# Minibinder variants against a bacterial DUF3830 family protein

Target, a DUF3830 family protein: MKRIKISFIDEKVEAVAVLLEDKAPETCKCIWNVLEKPFENYAVHAMWTGRELSLGIPAEKFPNDEGLNIPPENQTVIPIPGDLIWNAYFPYQWQGNPKPVYDFGIFYGRESRLLLPVGWRPSNRFGEIVENLSKFAEVAARCQIEGRKRLRVERLEK

Starting minibinder: SEKEVLIDILMAASINPDAEFDEEAMKILKKNPDVYDAYRRFKAGDPVGYFLMKENADELQRQ

Backbone model:
């Protein structure tokens, strides 16, 4: 089973997740390919869904916009702690935003709903954190007070 | 509506802090000084900016 590492760069706290390749094959394939090289970005605490960090994947990681072609797979509206959730949004799907938006969602705590101002958003559940969720969640929760934090995502090739 | 544009700006920015918006969306944002102040602080990495963005997003949704 393919594994990835998700790290808070500055806090030096990391978690390990497994990819749910049987349940979300196209999502996992796309994400694994993106991670041929590690990527970093600021994660932002969700404003509406609850205990989630949203980690935008730069559109440049998808040179042919192939992230927009991932079908619905293993979808949920009620994610649980440790769930990795995928969403992609077309150019101008949000008014005024000309580029695709690729959301690598990391749910770290209870009482979350994939419910946005535009309504319920069933989303692809493609992975789950299996190591160090508790410490990872402590740092993630601080984003509500400390603001955005830098994450690094990379393959674990072992 | 302008409210819908503001909500969309905050949604896109809350997922990808590097999100950029076209000229018309930025005009709407700048016409709303509390929302714009929160956005500017957030883009600069100010943790007060995140808190203010969340408060403004909640208020817009209640309207």
């Amino acid at each position: 089973m393919k594994r990835i590492k998700i790290s808070f760069i500055d806090e030096k706290v990391e978690a390990v997740a497994v990819l749910l390749e049987d349940k979300a094959p196209e999502t996992c394939k796309c994400i694994w390919n993106v991670l041929e090289k590690p990527f970093e970005n600021y994660a932002v605490h969700a404003m509406w869904t609850g205990r989630e960090l949203s980690l935008g994947i730069p559109a440049e990681k998808f040179p042919n916009d192939e992230g927009l072609n991932i079908p619905p797979e293993n979808q949920t509206v009620i994610p649980i702690p440790g769930d990795l959730i995928w969403n992609a949004y077309f150019p101008y799907q949000w008014q005024g935003n000309p580029k695709p938006v690729y959301d690598f969602g990391i749910f770290y705590g209870r009482e979350s709903r994939l419910l946005l101002p535009v309504g319920w958003r069933p989303s692809n559940r493609f992975g789950e954190i299996v190591e160090n969720l508790s410490k990872f969640a402590e740092v993630a929760a601080r984003c509500q007070i400390e603001g955005r934090k830098r994450l690094r995502v990379e393959r674990l090739e072992k | 509506s302008e409210k819908e544009v503001l909500i969309d700006i905050l949604m896109a920015a809350s997922i990808n802090p590097d999100a950029e918006f076209d000229e018309e969306a930025m005009k709407i944002l700048k016409k709303n000084p509390d929302v714009y102040d929160a956005y500017r602080r957030f883009k600069a990495g100010d943790p007060v900016g995140y808190f203010l963005m969340k408060e403004n997003a909640d208020e817009l949704q209640r309207q």

All structures and binding outcomes here are computed predictions, not measurements.

## Helix 1 and the following loop

Ala12Leu replaces a small side chain in the binder's first helix that touches only the target's Trp94. The variant is a better predicted binder and becomes the baseline. Leucine reaches target Tyr89, Asn97 and Val101 as well as Trp94, probably filling nonpolar space that alanine leaves open. Nearby, binder Asn16 gains a hydrogen bond to the backbone of target Tyr102, while binder Ile15 and Glu20 each lose a backbone hydrogen bond.

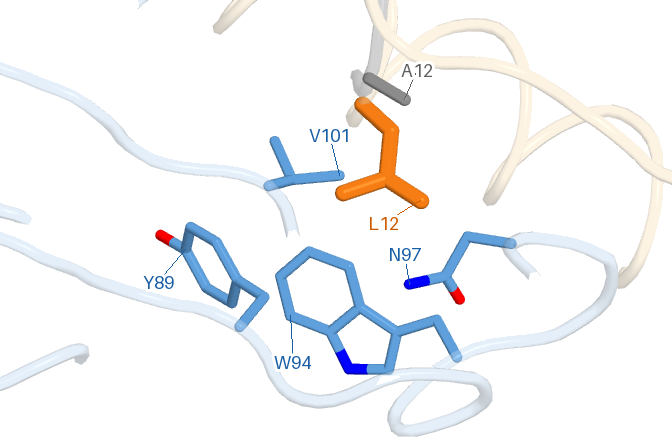
Ala12Leu beside target Tyr89, Trp94, Asn97 and Val101, with the old side chain gray, the new one orange and target residues blue. These views use one predicted model apiece and draw its polar contacts as dashes; the text goes by what most predictions agree on, which may be fewer bonds.

Next comes Phe21Ser, at a loop residue that only grazes target Gly96, Asn97 and Pro98. Predicted binding is far worse, and the baseline stays. The variant cannot be placed reliably on the target. Such light contacts hardly explain the loss; phenylalanine may help shape the binder's loop in a way that a small, polar serine cannot.

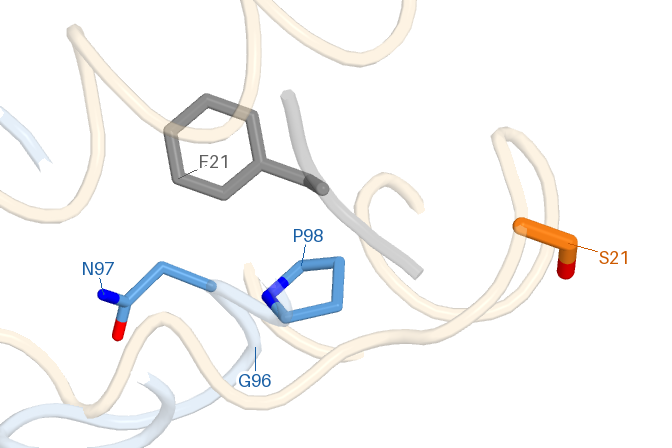
Phe21Ser, with the variant laid onto the earlier design's pose, beside target Gly96, Asn97 and Pro98.

## Helix 4 and the surface around target Met47

In helix 4, Tyr50Trp replaces a ring that lies against target His45 and Met47 and hydrogen-bonds to the backbone of Ala46. This variant is predicted to bind more tightly, so Trp50 joins Leu12 in the baseline. Tryptophan bonds to the backbone of target His45 and contacts Ala46, Met47 and Gln144. Its larger ring likely covers more of this patch while still supplying a hydrogen bond donor.

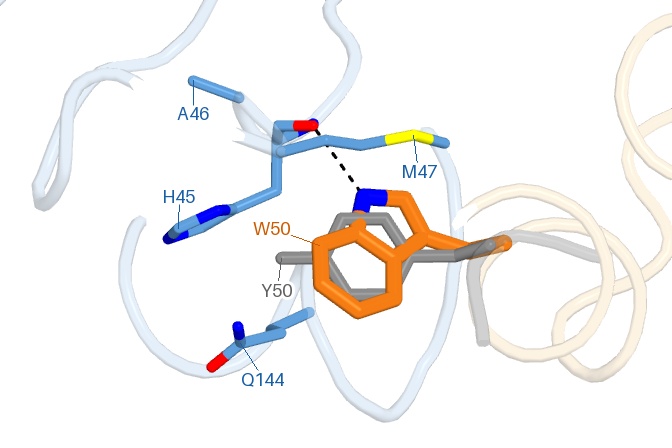
Tyr50Trp with target His45, Ala46, Met47 and Gln144.

## The binder's N-terminal half

One variant combines Val5Thr, Asn16Asp and Pro17Lys. In the baseline, Val5 touches target Gln95, Asn16 meets Gly56 and Val101 and bonds to the Tyr102 backbone, and Pro17 rests on Val44. The combination is a poorer predicted binder and is dropped. Thr5 forms a hydrogen bond with target Gln95, but Asp16 keeps only the Gly56 contact, and Lys17 leaves Val44 for Tyr42 and Arg148. Aspartate lacks asparagine's amide donor, which could explain the missing Tyr102 bond, although no replacement is tested alone.

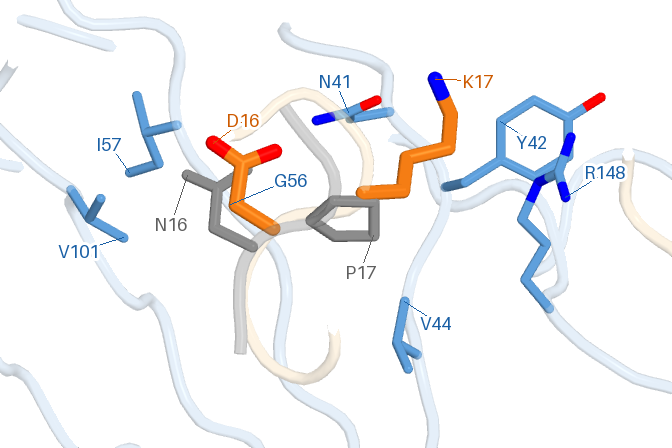
Asn16Asp and Pro17Lys among target Asn41, Tyr42, Val44, Gly56, Ile57, Val101 and Arg148.

## Along helix 4

Ala57Val enlarges a binder residue that sits against target Trp48. The variant is predicted to bind about as well as the baseline, which keeps alanine. Valine adds contact with target Pro117, and binder Lys54 and Gln61 gain hydrogen bonds to the target backbone. There seems to be room for the extra bulk, but the added contacts bring no clear benefit.

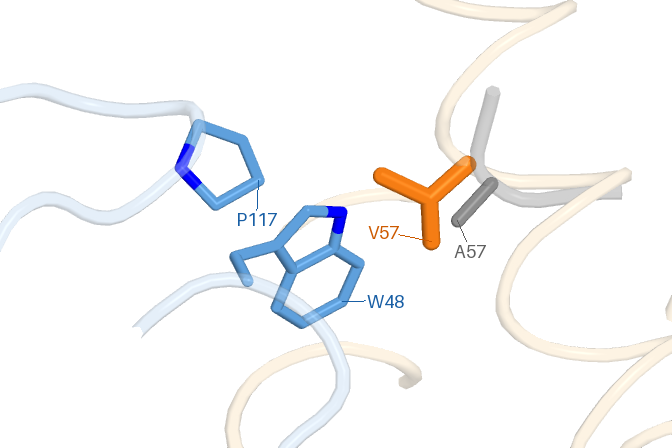
Ala57Val next to target Trp48 and Pro117.

Phe51Tyr adds a hydroxyl to a binder ring that brushes target Gln144 and Ile145. Predicted binding is essentially unchanged, and Phe51 stays. Tyrosine settles against Gln144 and hydrogen-bonds to its backbone. At the interface's edge, that bond may simply replace one made with water.

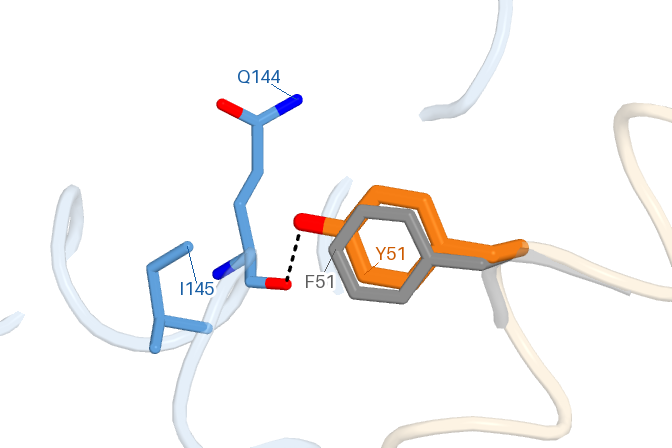
Phe51Tyr with target Gln144 and Ile145.

Lys54Val shortens a binder side chain that lies along target Met47. The result is predicted to bind more weakly and is not kept. Valine still touches Met47, but binder Phe42 loses contact with that residue, and binder Gln61 loses target Pro117. Valine is branched close to the backbone and less suited to helices than lysine, so it may shift how helix 4 sits.

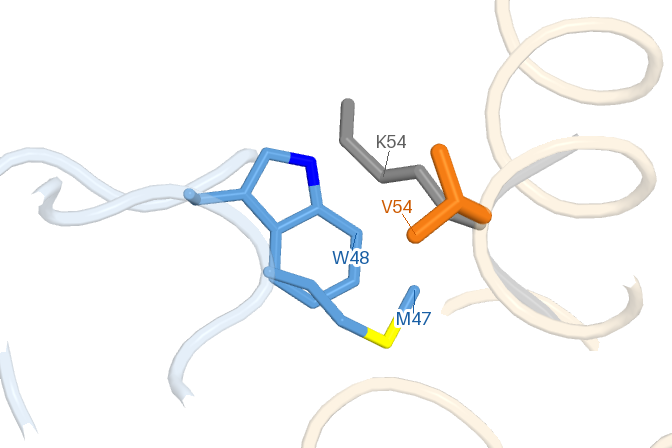
Lys54Val beside target Met47 and Trp48.

## Peripheral contacts in helices 1, 2 and 4

Ile7Val, Ala25Leu and Asp58Glu change three binder residues in faint contact with target Pro117, Gly96 and Trp48, respectively. Together they make a much poorer predicted binder, leaving the baseline in place. Val7 rests on Pro117, Leu25 meets Gln95 and Gly96, and Glu58 finds no lasting partner. Binder Asp22 loses its hydrogen bonds to target Tyr92 and the Gly96 backbone. The bulkier leucine may prise the binder's loop away, but the three effects cannot be separated.

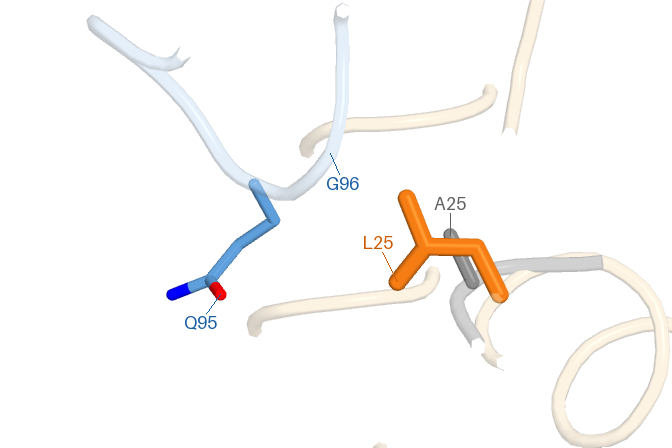
Ala25Leu against target Gln95 and Gly96.

## Position 50 and the binder's N-terminus

Trp50His puts a smaller ring where binder tryptophan bonds to the target's His45 backbone and touches Ala46, Met47 and Gln144. The variant is predicted to bind far worse, and tryptophan is retained. Histidine makes no consistent contact with the target, and binder Gln61 loses target Pro117. Although it can donate a hydrogen bond, histidine is probably too small and polar to cover this patch.

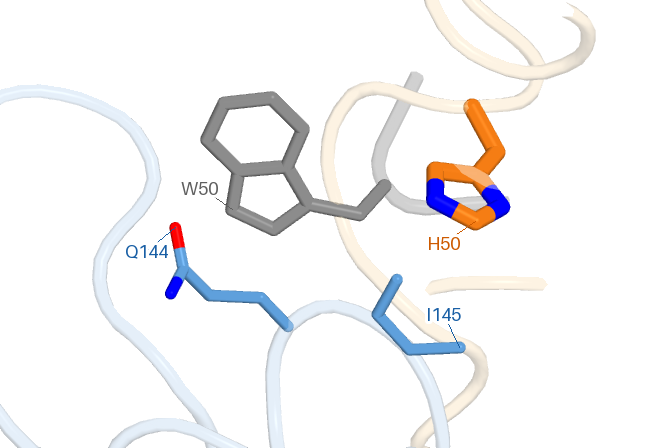
Trp50His, with the old binder laid onto the new pose, near target Gln144 and Ile145.

Glu4Gln removes a charge from a binder residue that just skims target Gln95. The variant is a comparable predicted binder, and the baseline keeps Glu4. Glutamine makes the same marginal contact, suggesting that this charge matters little.

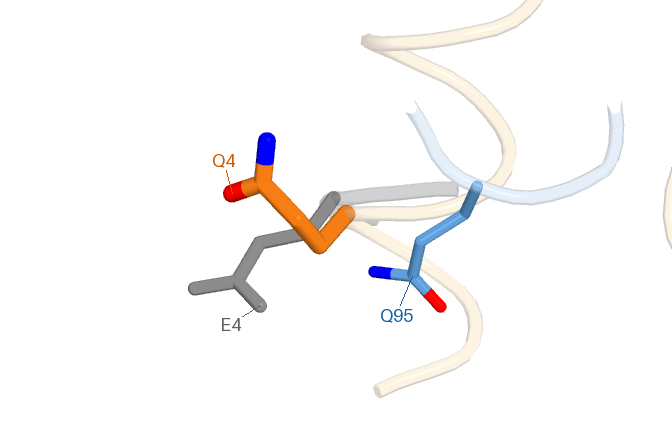
Glu4Gln near target Gln95.

Trp50Met swaps the binder ring spanning target His45, Ala46, Met47 and Gln144 for a flexible nonpolar chain. Predicted binding is weaker, so Trp50 stays. Methionine touches His45, Met47 and Gln144 but cannot donate the hydrogen bond to the His45 backbone. Nonpolar bulk apparently preserves some of the fit, which would explain a smaller loss than with histidine. Among the four residues tried, tryptophan seems best able to supply both breadth and a donor.

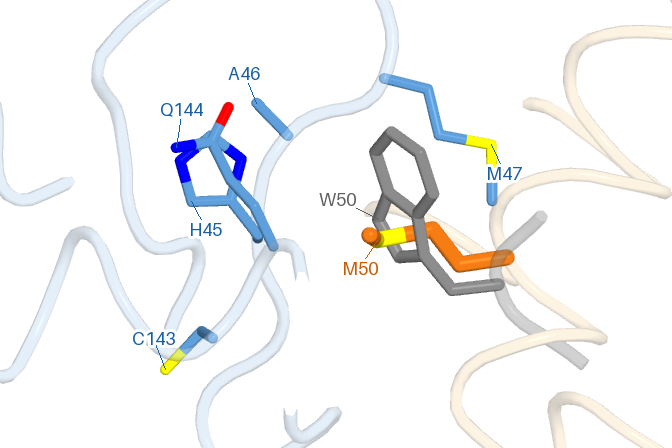
Trp50Met with target His45, Ala46, Met47, Cys143 and Gln144.

## The loop after helix 1, and helix 3

Phe21Pro revisits the binder loop residue that lightly touches target Gln95 through Pro98. This variant is predicted to bind about equally well and is not adopted. Proline grazes Gly96 and Pro98, and binder Glu20 loses its salt bridge to target Lys99 at no evident cost. An aromatic ring is therefore not required. Proline's rigid, nonpolar ring may support the loop where serine, on an earlier baseline, does not.

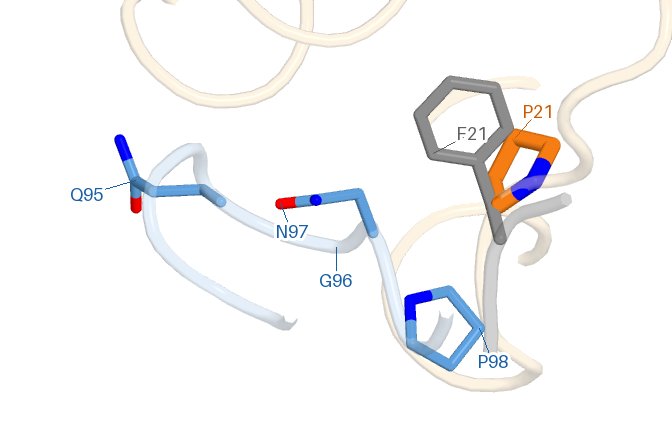
Phe21Pro alongside target Gln95, Gly96, Asn97 and Pro98.

In helix 3, Phe42Val shrinks a binder side chain that spans target Val44 and Met47. Binding is predicted to be much weaker, and the baseline is unchanged. Valine reaches neither residue and only brushes target Arg148. Binder Ala44 also loses its backbone hydrogen bond to Arg148, and binder Pro47 loses target Gly147. Nonpolar character alone appears insufficient without phenylalanine's reach.

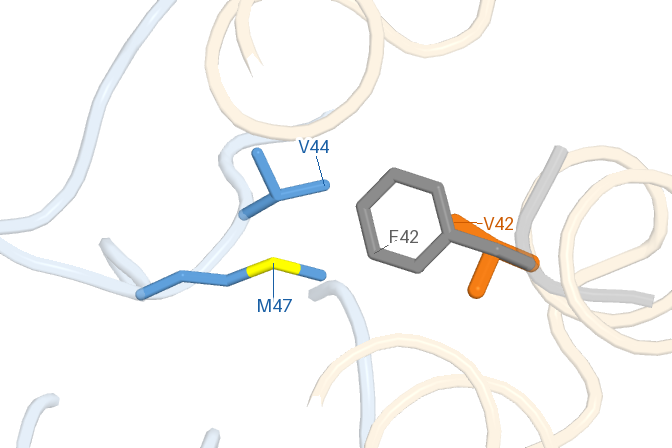
Phe42Val with target Val44 and Met47.

## Helices 1 and 4 together

Asp8Ser, Gly45Met and Pro47Leu are made together in the binder. Asp8 lies against target Trp94 and Gln95, bonding to both the backbone and side chain of Gln95; Gly45 skims Arg148; and Pro47 sits on Glu146 and Gly147. The variant is a far poorer predicted binder and is discarded. No dependable bound arrangement emerges. Serine may be too short for Asp8's bonds, and losing glycine and proline could reshape the turn into helix 4, but the cause is unresolved.

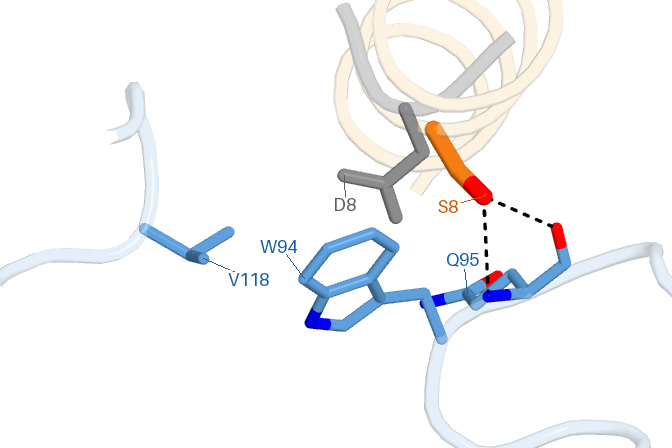
Asp8Ser near target Trp94, Gln95 and Val118.

Another variant carries Met11Val, Met53Leu and Gln61Met. Binder Met11 contacts target Trp48, Trp94, Leu116, Pro117 and Val118, while Met53 touches target Met47 and Gln61 touches Pro117. The set is predicted to bind better, and all three enter the baseline. Val11 keeps every partner except Val118, and Leu53 and Met61 keep theirs. Binder Lys54 gains a hydrogen bond to the target's Met47 backbone, and binder Asp58 gains one to Trp48. Less flexible side chains at 11 and 53 and a nonpolar one at 61 may seat the helices more snugly, though none can be credited individually.

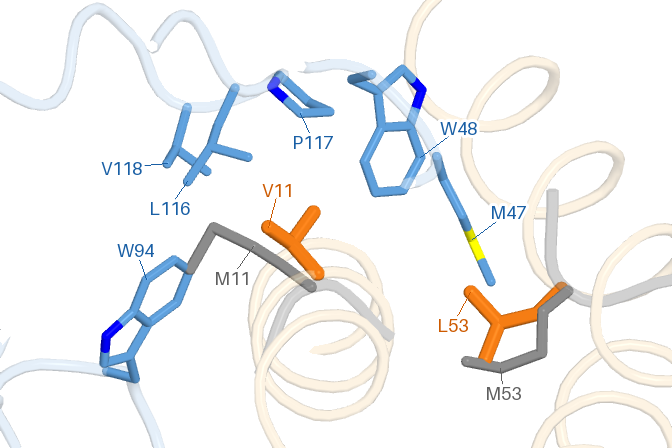
Met11Val and Met53Leu with target Met47, Trp48, Trp94, Leu116, Pro117 and Val118.

Asp8Gly, Phe51Thr and Leu53Arg alter the binder's contact with target Trp94 and Gln95, its slight touch on Gln144 and Ile145, and its contact with Met47, respectively. This variant is predicted to bind far more weakly and is set aside. Gly8 loses Gln95 and only grazes Trp94, Thr51 brushes Gln144, and Arg53 still meets Met47. Binder Val11, Ile15 and Asn16 each lose a contact too. Glycine may loosen helix 1, and arginine may suit the nonpolar Met47 poorly. Both variants lacking Asp8 fare badly, but each carries other replacements.

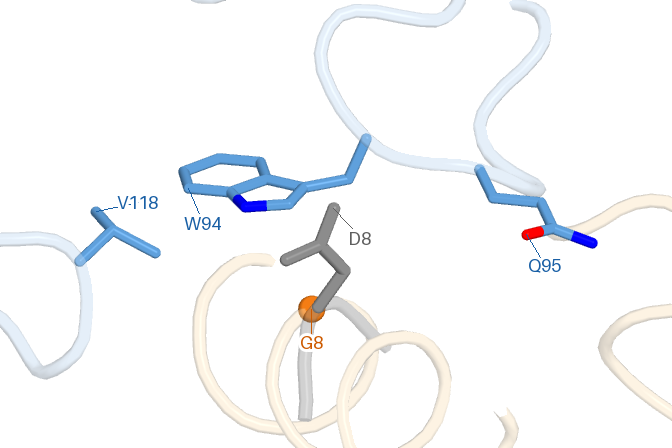
Asp8Gly beside target Trp94, Gln95 and Val118.

## What the predictions favor

The best design carries Met11Val, Ala12Leu, Tyr50Trp, Met53Leu and Gln61Met. It is a far better predicted binder than the starting design, with a confidently modelled interface.

Final sequence: SEKEVLIDILVLASINPDAEFDEEAMKILKKNPDVYDAYRRFKAGDPVGWFLLKENADELMRQ

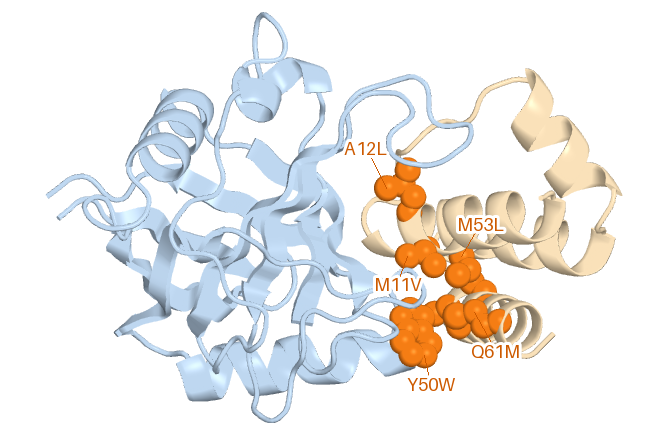
The final complex, with the target pale blue, the binder pale orange and side chains that differ from the start as orange spheres.

The predictions favor nonpolar coverage of two target surfaces. Around target Trp94, helix 1 does better with leucine than alanine at binder position 12, flanked by Val11 and Ile15. Around target Met47, the binder needs large aromatic residues: Phe42 for reach, and Trp50 for breadth and a hydrogen bond to the His45 backbone. Nonpolar Leu53 and Met61 are supported only as a group with Val11.

Binder Asp8, Asn16 and Asp22 bond to the target backbone at Gln95, Tyr102 and Gly96 and look worth preserving, although the evidence comes from combined replacements. Position 21 accepts phenylalanine or proline.

The predictions argue against serine at 21, valine at 42 or 54, histidine or methionine at 50 and, less certainly, added bulk at 25. Glutamine at 4, tyrosine at 51 and valine at 57 are tolerated without gain, so an extra contact or hydrogen bond does not by itself make a better predicted binder.